# Mutating a minibinder against a polyketide cyclase

The starting design is a 76-residue minibinder that lays four strands and their loops against a polyketide cyclase from Alteromonadales.

Target sequence: MNVHNKLTINSPVEQVWKIIAEDFANAYKWMSGVVHSYEINHGLKGETPVAGRVCNLESHENPFHAVENILRYDEAEHTLVFEVIPVKERGPKLPIVKNKVTIKLTQAKDGSTQIHWHSHVTLKLVGKLLYPVLKLGLYKAFSNILQDLKVFVETGYPSKRKISSDKKLLNAAV

Starting design: MSIKIDIRSYITEDGTELYHVHLEGRNKPEQEEAKELAKKIAEIAKKLGYKVRVRKYPSLDGKRLFVNIIMARQAS

Co-folded model of the target and the binder:
Amino acid sequence: MNVHNKLTINSPVEQVWKIIAEDFANAYKWMSGVVHSYEINHGLKGETPVAGRVCNLESHENPFHAVENILRYDEAEHTLVFEVIPVKERGPKLPIVKNKVTIKLTQAKDGSTQIHWHSHVTLKLVGKLLYPVLKLGLYKAFSNILQDLKVFVETGYPSKRKISSDKKLLNAAV
Amino acid sequence: MSIKIDIRSYITEDGTELYHVHLEGRNKPEQEEAKELAKKIAEIAKKLGYKVRVRKYPSLDGKRLFVNIIMARQAS
């Protein structure tokens, strides 16, 4: 399954690159649904700021995390490739094996940044049966991530969606 | 060496004060310190009228513990 998203961010490419790539492990500061994140440095080759990240995702009953390893880090081309492997120890199994994300930034003549997001998603059998619904849901989810990034880069402040998501955690049991 | 602390705050459009405290214990003594500090922060915040949530996130290898404290006062 291939999902493409794009968005214009009214900020120089280096500022967008700082948040999405250099500060890769700090997703919890801006990304809705990510309640915490931290760096992975095992196998670090010195070409990347971190080898990967772990993202803890919001769940009331069934928390899960994503292990996200950097596959390519190209500062000159502003291209980041990483592989997301969702891990859920309890509850219903996820319909996805992995998501390979390619992010490319280009600077427009007006000084803004065009961000291109490509997800190559490897599906489980149940995900193949649910293909059209799942593709729409993933398109929406990745679009929301780009909007969260846009707000954070442009204002230095998390999006309303991120703040609302964090506030809802106060109503969770425990 | 001491635990790592990150504090972020926001005021929503409806006037809700929202605070995030992230504590990190990088070894066993620091993990216990982070848990104890989180308990004290939560107790004080509740006395000051905050609704409080504490969550713990162990690292995959178990060597680090993250303690996340969310505190909010209702604006109205």

Binder strands 1 and 2 meet target Y28 and the helix carrying K160, D166 and K167. Strands 3 and 4 and the loop between them cover target V35, H36, Y38 and E39, and also reach L169 and L170. All structures and effects on binding here are computed from a model's assessment of the interface, not measured.

Each mutant is made from, and compared with, the template: the best design so far.

## L18S and H20S

Problem: On binder strand 2, L18 rests against target K167 and H20 against target D166. What happens when both become serine?

Solution: Computed binding goes down, and the template stays. Neither serine keeps a steady hold on the target, probably because they are too short to reach its helix, though their separate effects are unknown.

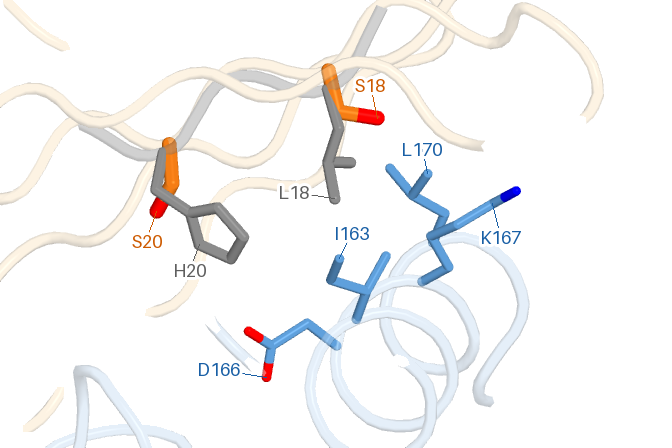
L18S and H20S, with old side chains gray, new ones orange, and target I163, D166, K167 and L170 blue. Throughout, dashed lines are the polar contacts of just the one model drawn; the description keeps to bonds found in a majority of the models.

## R64Y

Problem: Binder loop residue R64 forms a salt bridge with target E39. How does tyrosine fare here?

Solution: The mutation is predicted to diminish binding and is dropped. Y64 makes no lasting target contact, and the loss of the charge pair is the likely cause.

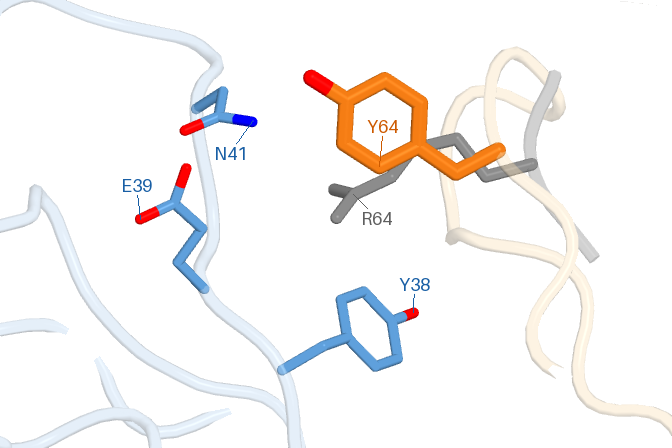
R64Y beside target Y38, E39 and N41.

## F66S

Problem: F66, on binder strand 4, lies against target H36 and Y38. What does serine do in its place?

Solution: Computed binding falls steeply, so F66 stays. S66 touches and hydrogen-bonds to target H36 but leaves Y38. A small polar group apparently cannot replace a ring that spans both aromatic residues.

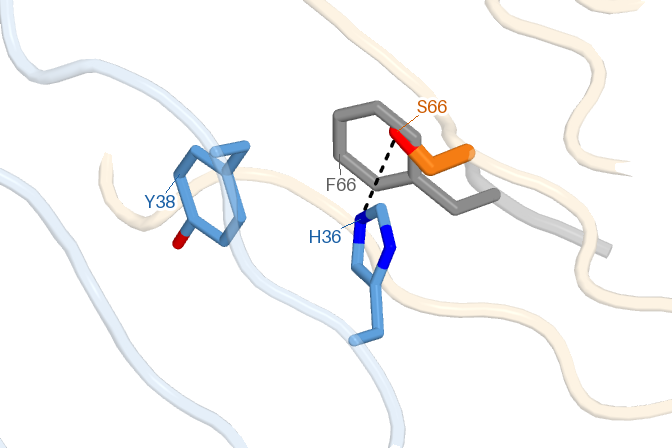
F66S with target H36 and Y38.

## L18E, H22Y, Y57H and S59M

Problem: On binder strand 2, L18 touches target K167, while H22 touches target Y28 and hydrogen-bonds to H36. Binder Y57, on strand 3, meets target V35, H36 and N56, and binder S59, in a loop, meets target Y38. What follows from changing all four?

Solution: The set is predicted to diminish binding greatly and is discarded. The mutant cannot be placed on the target with confidence, so no contacts explain the result and no single mutation can be blamed.

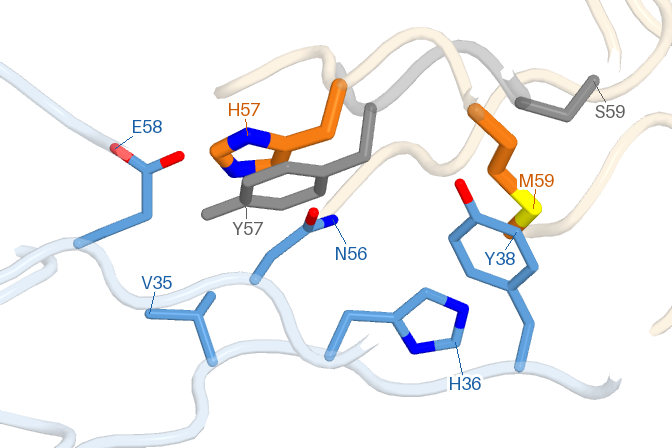
Y57H and S59M near target V35, H36, Y38, N56 and E58.

## H20K and Y57F

Problem: Binder H20 sits against target D166, and binder Y57 against target V35, H36 and N56. How do lysine and phenylalanine compare?

Solution: Computed binding goes down, leaving the template unchanged. K20 forms a salt bridge with target D166 but approaches the like charge of target K162. F57 keeps target V35 and N56 while losing H36. Either repulsion or lost packing could contribute.

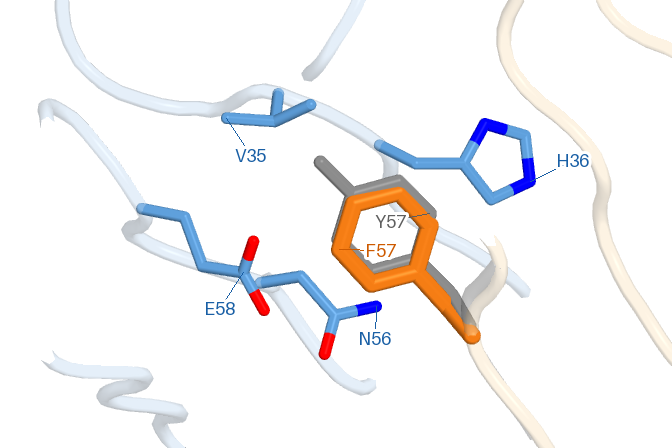
Y57F among target V35, H36, N56 and E58.

## K51L

Problem: K51, on binder strand 3, hydrogen-bonds to target N171. What is the effect of leucine?

Solution: Predicted binding is about the same, and K51 stays. L51 gives up the hydrogen bond and only grazes target L170, suggesting that the bond contributes little.

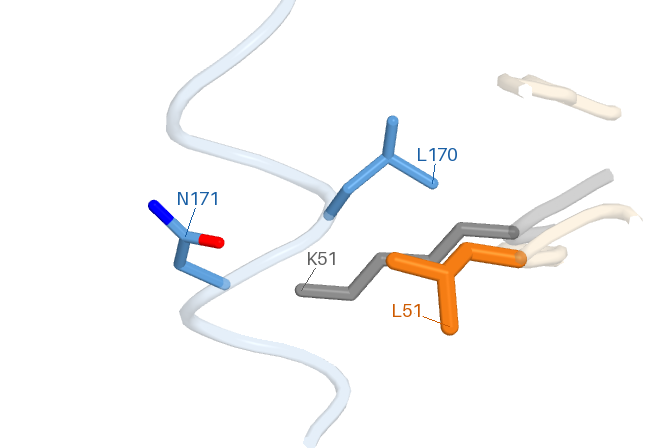
K51L next to target L170 and N171.

## R64I

Problem: Binder R64 pairs with target E39. What happens with isoleucine, a branched hydrophobic residue, in this loop?

Solution: Isoleucine is predicted to diminish binding and is not kept. Like tyrosine, it finds no steady partner on the target, which again points to the value of the salt bridge.

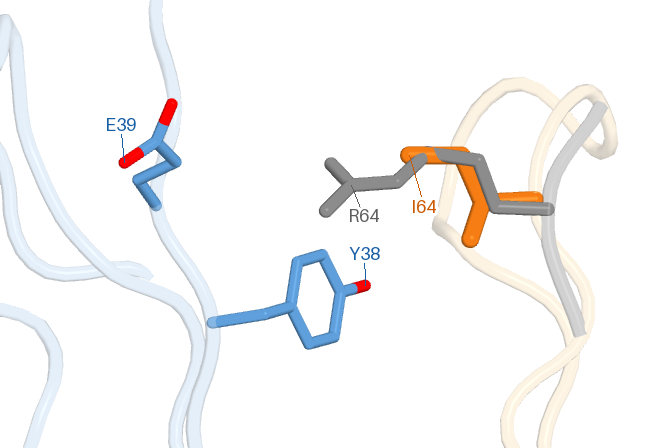
R64I with target Y38 and E39.

## T12E

Problem: T12, on binder strand 1, brushes target I163 and K167. How does glutamate affect the interface?

Solution: Computed binding holds roughly level, so the template keeps T12. E12 settles against target I163 and forms a salt bridge with K167, but binder D14 loses its own bridge to that lysine. One charge pair seems simply to replace another.

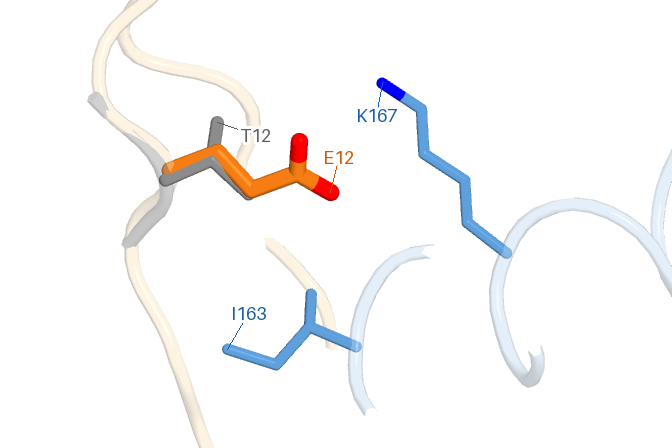
T12E beside target I163 and K167.

## T12D, E13F, D61P and F66L

Problem: Binder T12 lightly touches target I163 and K167, and binder F66 covers target H36 and Y38. In the binder's loops, E13 pairs with target K160, while D61 has no steady partner. How does this combination fare?

Solution: Computed binding drops sharply, and none of the mutations is retained. D12 meets target I163 and bridges to K167, F13 touches target K160 without a charge pair, and P61 still lacks a partner. L66 keeps only target Y38. Losing the ring at 66 is a plausible cause, given F66S, but it is not isolated here.

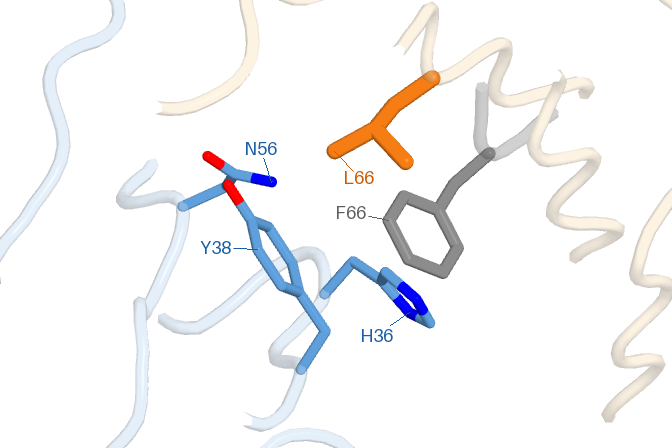
F66L near target H36, Y38 and N56.

## H20R and F66S

Problem: Binder H20 contacts target D166, and binder F66 contacts target H36 and Y38. What results when arginine at 20 accompanies serine at 66?

Solution: The pair is predicted to diminish binding and is set aside. S66 again holds only target H36. R20 forms a salt bridge with target D166 and a hydrogen bond to the backbone of V35, although it nears the positive K162. The decline is smaller than with F66S alone, hinting that arginine partly compensates.

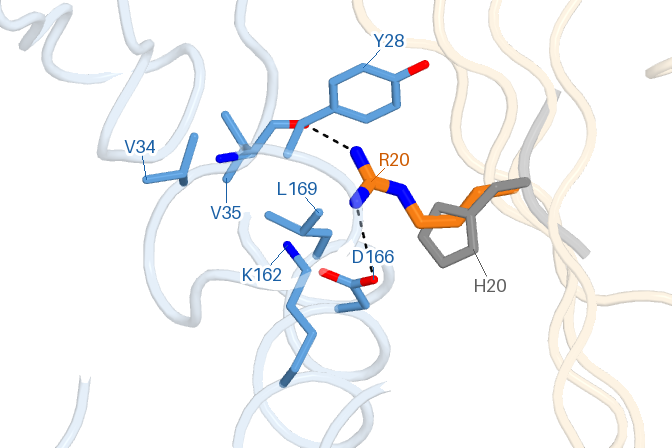
H20R among target Y28, V35, K162, D166 and L169.

## K51Y

Problem: Binder K51 offers a hydrogen bond to target N171. What does tyrosine do at this strand 3 position?

Solution: There is little change in computed binding, and the template stands. Y51, like leucine, just skims target L170, so the position appears tolerant.

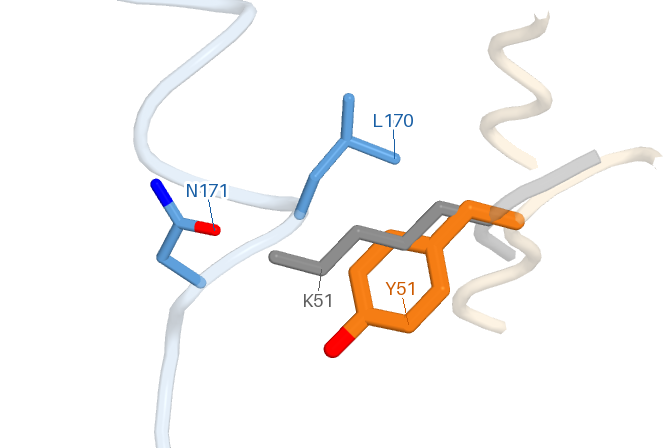
K51Y with target L170 and N171.

## L18D

Problem: Binder L18 leans on target K167 from strand 2. What happens when aspartate faces that lysine?

Solution: Predicted binding goes down, so L18 stays. D18 makes only glancing contact with target I163 and K167, and forms no salt bridge with the lysine. Like serine, it probably lacks the reach and nonpolar surface to lie along lysine's carbon chain.

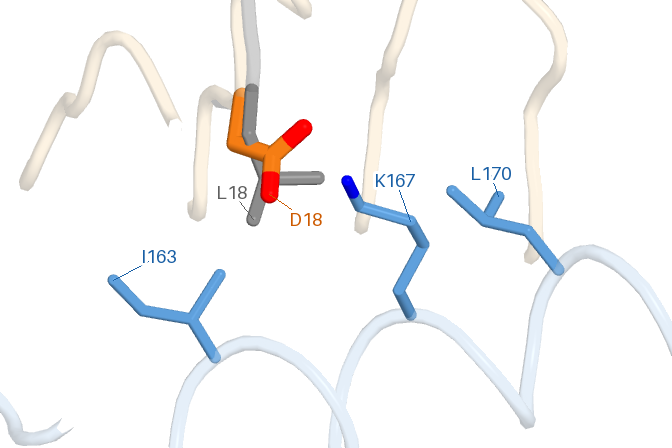
L18D near target I163, K167 and L170.

## R53K

Problem: R53, on binder strand 3, rests on target L169 and L170 and hydrogen-bonds to the backbone of L169. How does lysine compare?

Solution: R53K is predicted to boost binding, and this mutant becomes the template. K53 touches target L170 and V174 and hydrogen-bonds to the backbone of A172. Nearby, binder R55 gains a salt bridge with target E58. The slimmer lysine may fit the end of the target helix more easily while keeping the positive charge.

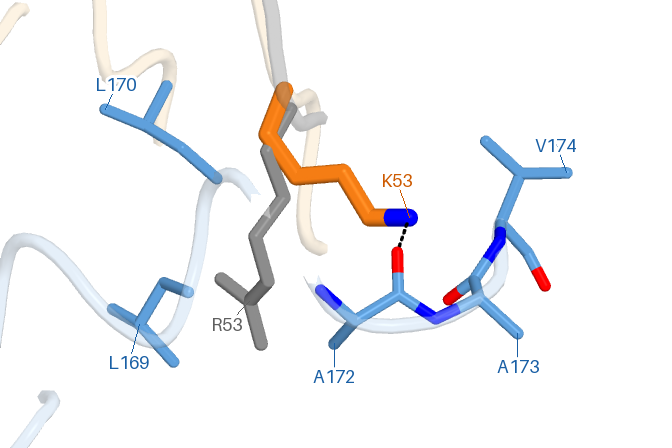
R53K beside target L169, L170, A172 and V174.

## Y10V and R64N

Problem: Y10, on binder strand 1, lies against target P158, and binder R64 pairs with target E39. What do valine and asparagine bring?

Solution: Computed binding declines, and both are dropped. V10 touches target I163 instead of P158, while N64 has no stable contact. The missing salt bridge fits the other R64 mutants, though the lost ring at 10 may also matter.

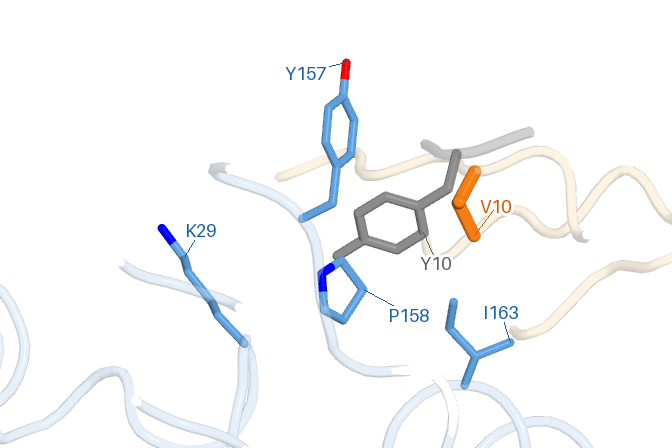
Y10V with target K29, Y157, P158 and I163.

## D6E, R8F, H20K and R55M

Problem: On binder strand 1, D6 hydrogen-bonds to target Y28, and R8 touches target Y28 and K29. Binder H20 meets target D166, and binder R55, on strand 3, pairs with target E58. What is the combined effect?

Solution: Computed binding goes up, and all four mutations enter the template. E6 keeps the hydrogen bond and now also presses against target Y28, which F8 contacts too. K20 bridges to target D166, still close to K162. M55 trades the charge pair for contact with target V35 and L169.

Better nonpolar packing may explain the gain, but no mutation earns the credit alone. H20K also appears with Y57F, where predicted binding falls.

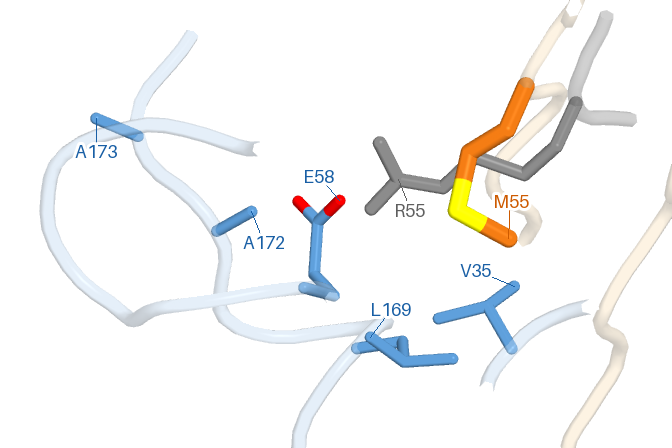
R55M among target V35, E58, L169, A172 and A173.

## H22I and K56Y

Problem: In this template, binder H22 touches target Y28 from strand 2, while binder K56, on strand 3, has no steady target contact. How do isoleucine and tyrosine fare?

Solution: Together they are predicted to boost binding, and both are carried forward. I22 lies against target Y28 and H36. Y56 rests on target H60 and hydrogen-bonds to it through its own backbone. Wider coverage of the target's rings is a likely reason, though each mutation's share is unknown.

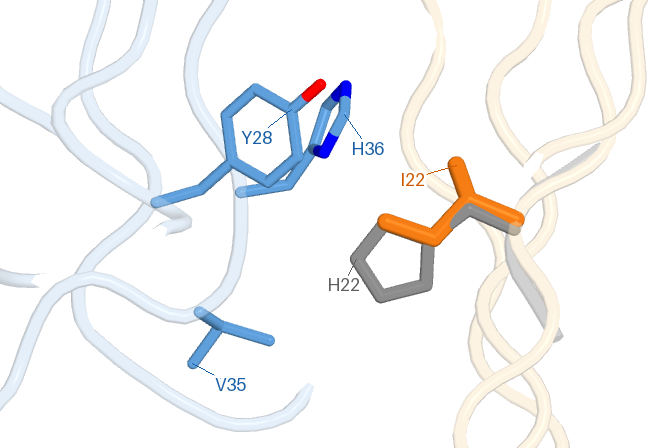
H22I near target Y28, V35 and H36.

## E6Q

Problem: Binder E6 both touches and hydrogen-bonds to target Y28. What happens with glutamine, similar in size but neutral?

Solution: Computed binding goes down, so E6 remains. Q6 keeps the hydrogen bond but loses the packing. Farther away, binder K53 loses a salt bridge it has by now formed with target E61, and binder Y56 no longer rests on target H60. The charge seems to matter, although the contacts do not show why.

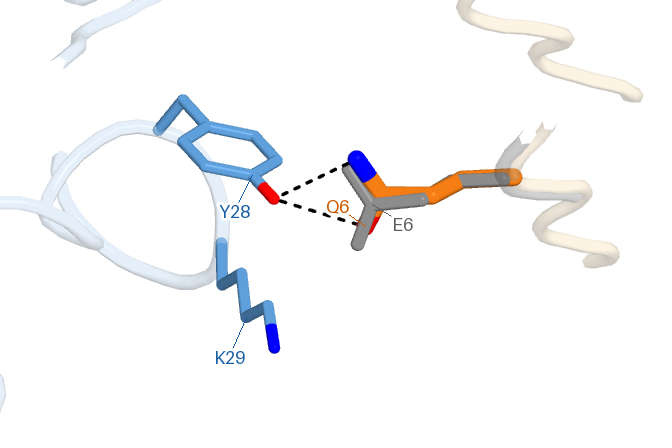
E6Q beside target Y28 and K29.

## E13N, K53R, M55Y and R64F

Problem: Binder E13, K53 and R64 form salt bridges with target K160, E61 and E39, respectively. K53 also touches target L170, and binder M55 meets target V35, S59 and L169. What follows from replacing all four?

Solution: A large fall in binding is predicted, and the template is retained. Those salt bridges all vanish: N13 merely touches target K160, R53 lies against target L170 and A172, and F64 finds no steady partner. Y55 contacts target L169 and hydrogen-bonds to its backbone but leaves target V35 and S59. The losses probably add up.

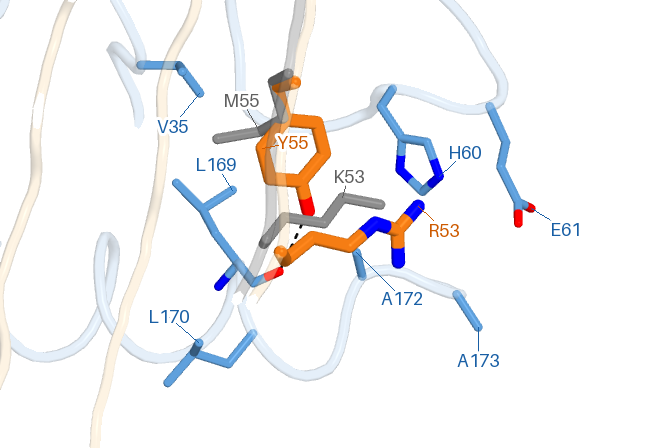
K53R and M55Y with target V35, H60, E61, L169, L170 and A172.

## The final design

The best design carries D6E, R8F, H20K, H22I, R53K, R55M and K56Y. Its computed binding is far above that of the start, and its interface is modelled with confidence.

Final sequence: MSIKIEIFSYITEDGTELYKVILEGRNKPEQEEAKELAKKIAEIAKKLGYKVKVMYYPSLDGKRLFVNIIMARQAS

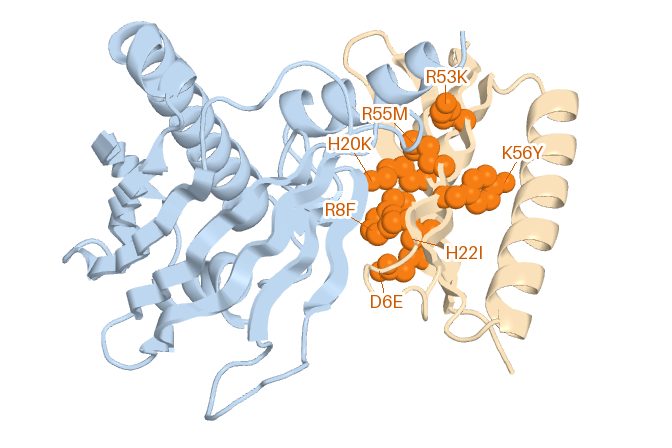
The final complex, with the target pale blue, the binder pale orange, and side chains that differ from the start as orange spheres.

## What this target wants from a binder

The predictions favor an aromatic ring at binder 66, across target H36 and Y38, and arginine at binder 64, opposite target E39. Single mutations also support leucine at 18 against target K167, lysine over arginine at 53 near target L170, and glutamate over glutamine at 6 beside target Y28.

With less certainty, because they arrive in groups, the predictions favor nonpolar side chains at binder 8 and 22 around target Y28, methionine at 55 against target V35 and L169, and tyrosine at 56 on target H60. Complementary charges line the target helix, where binder E13, D14 and K20 meet target K160, K167 and D166.

Binder 51 tolerates leucine or tyrosine, and glutamate at 12 adds little. The predictions weigh against shrinking 66, removing the charge at 64, and placing short polar side chains at 18.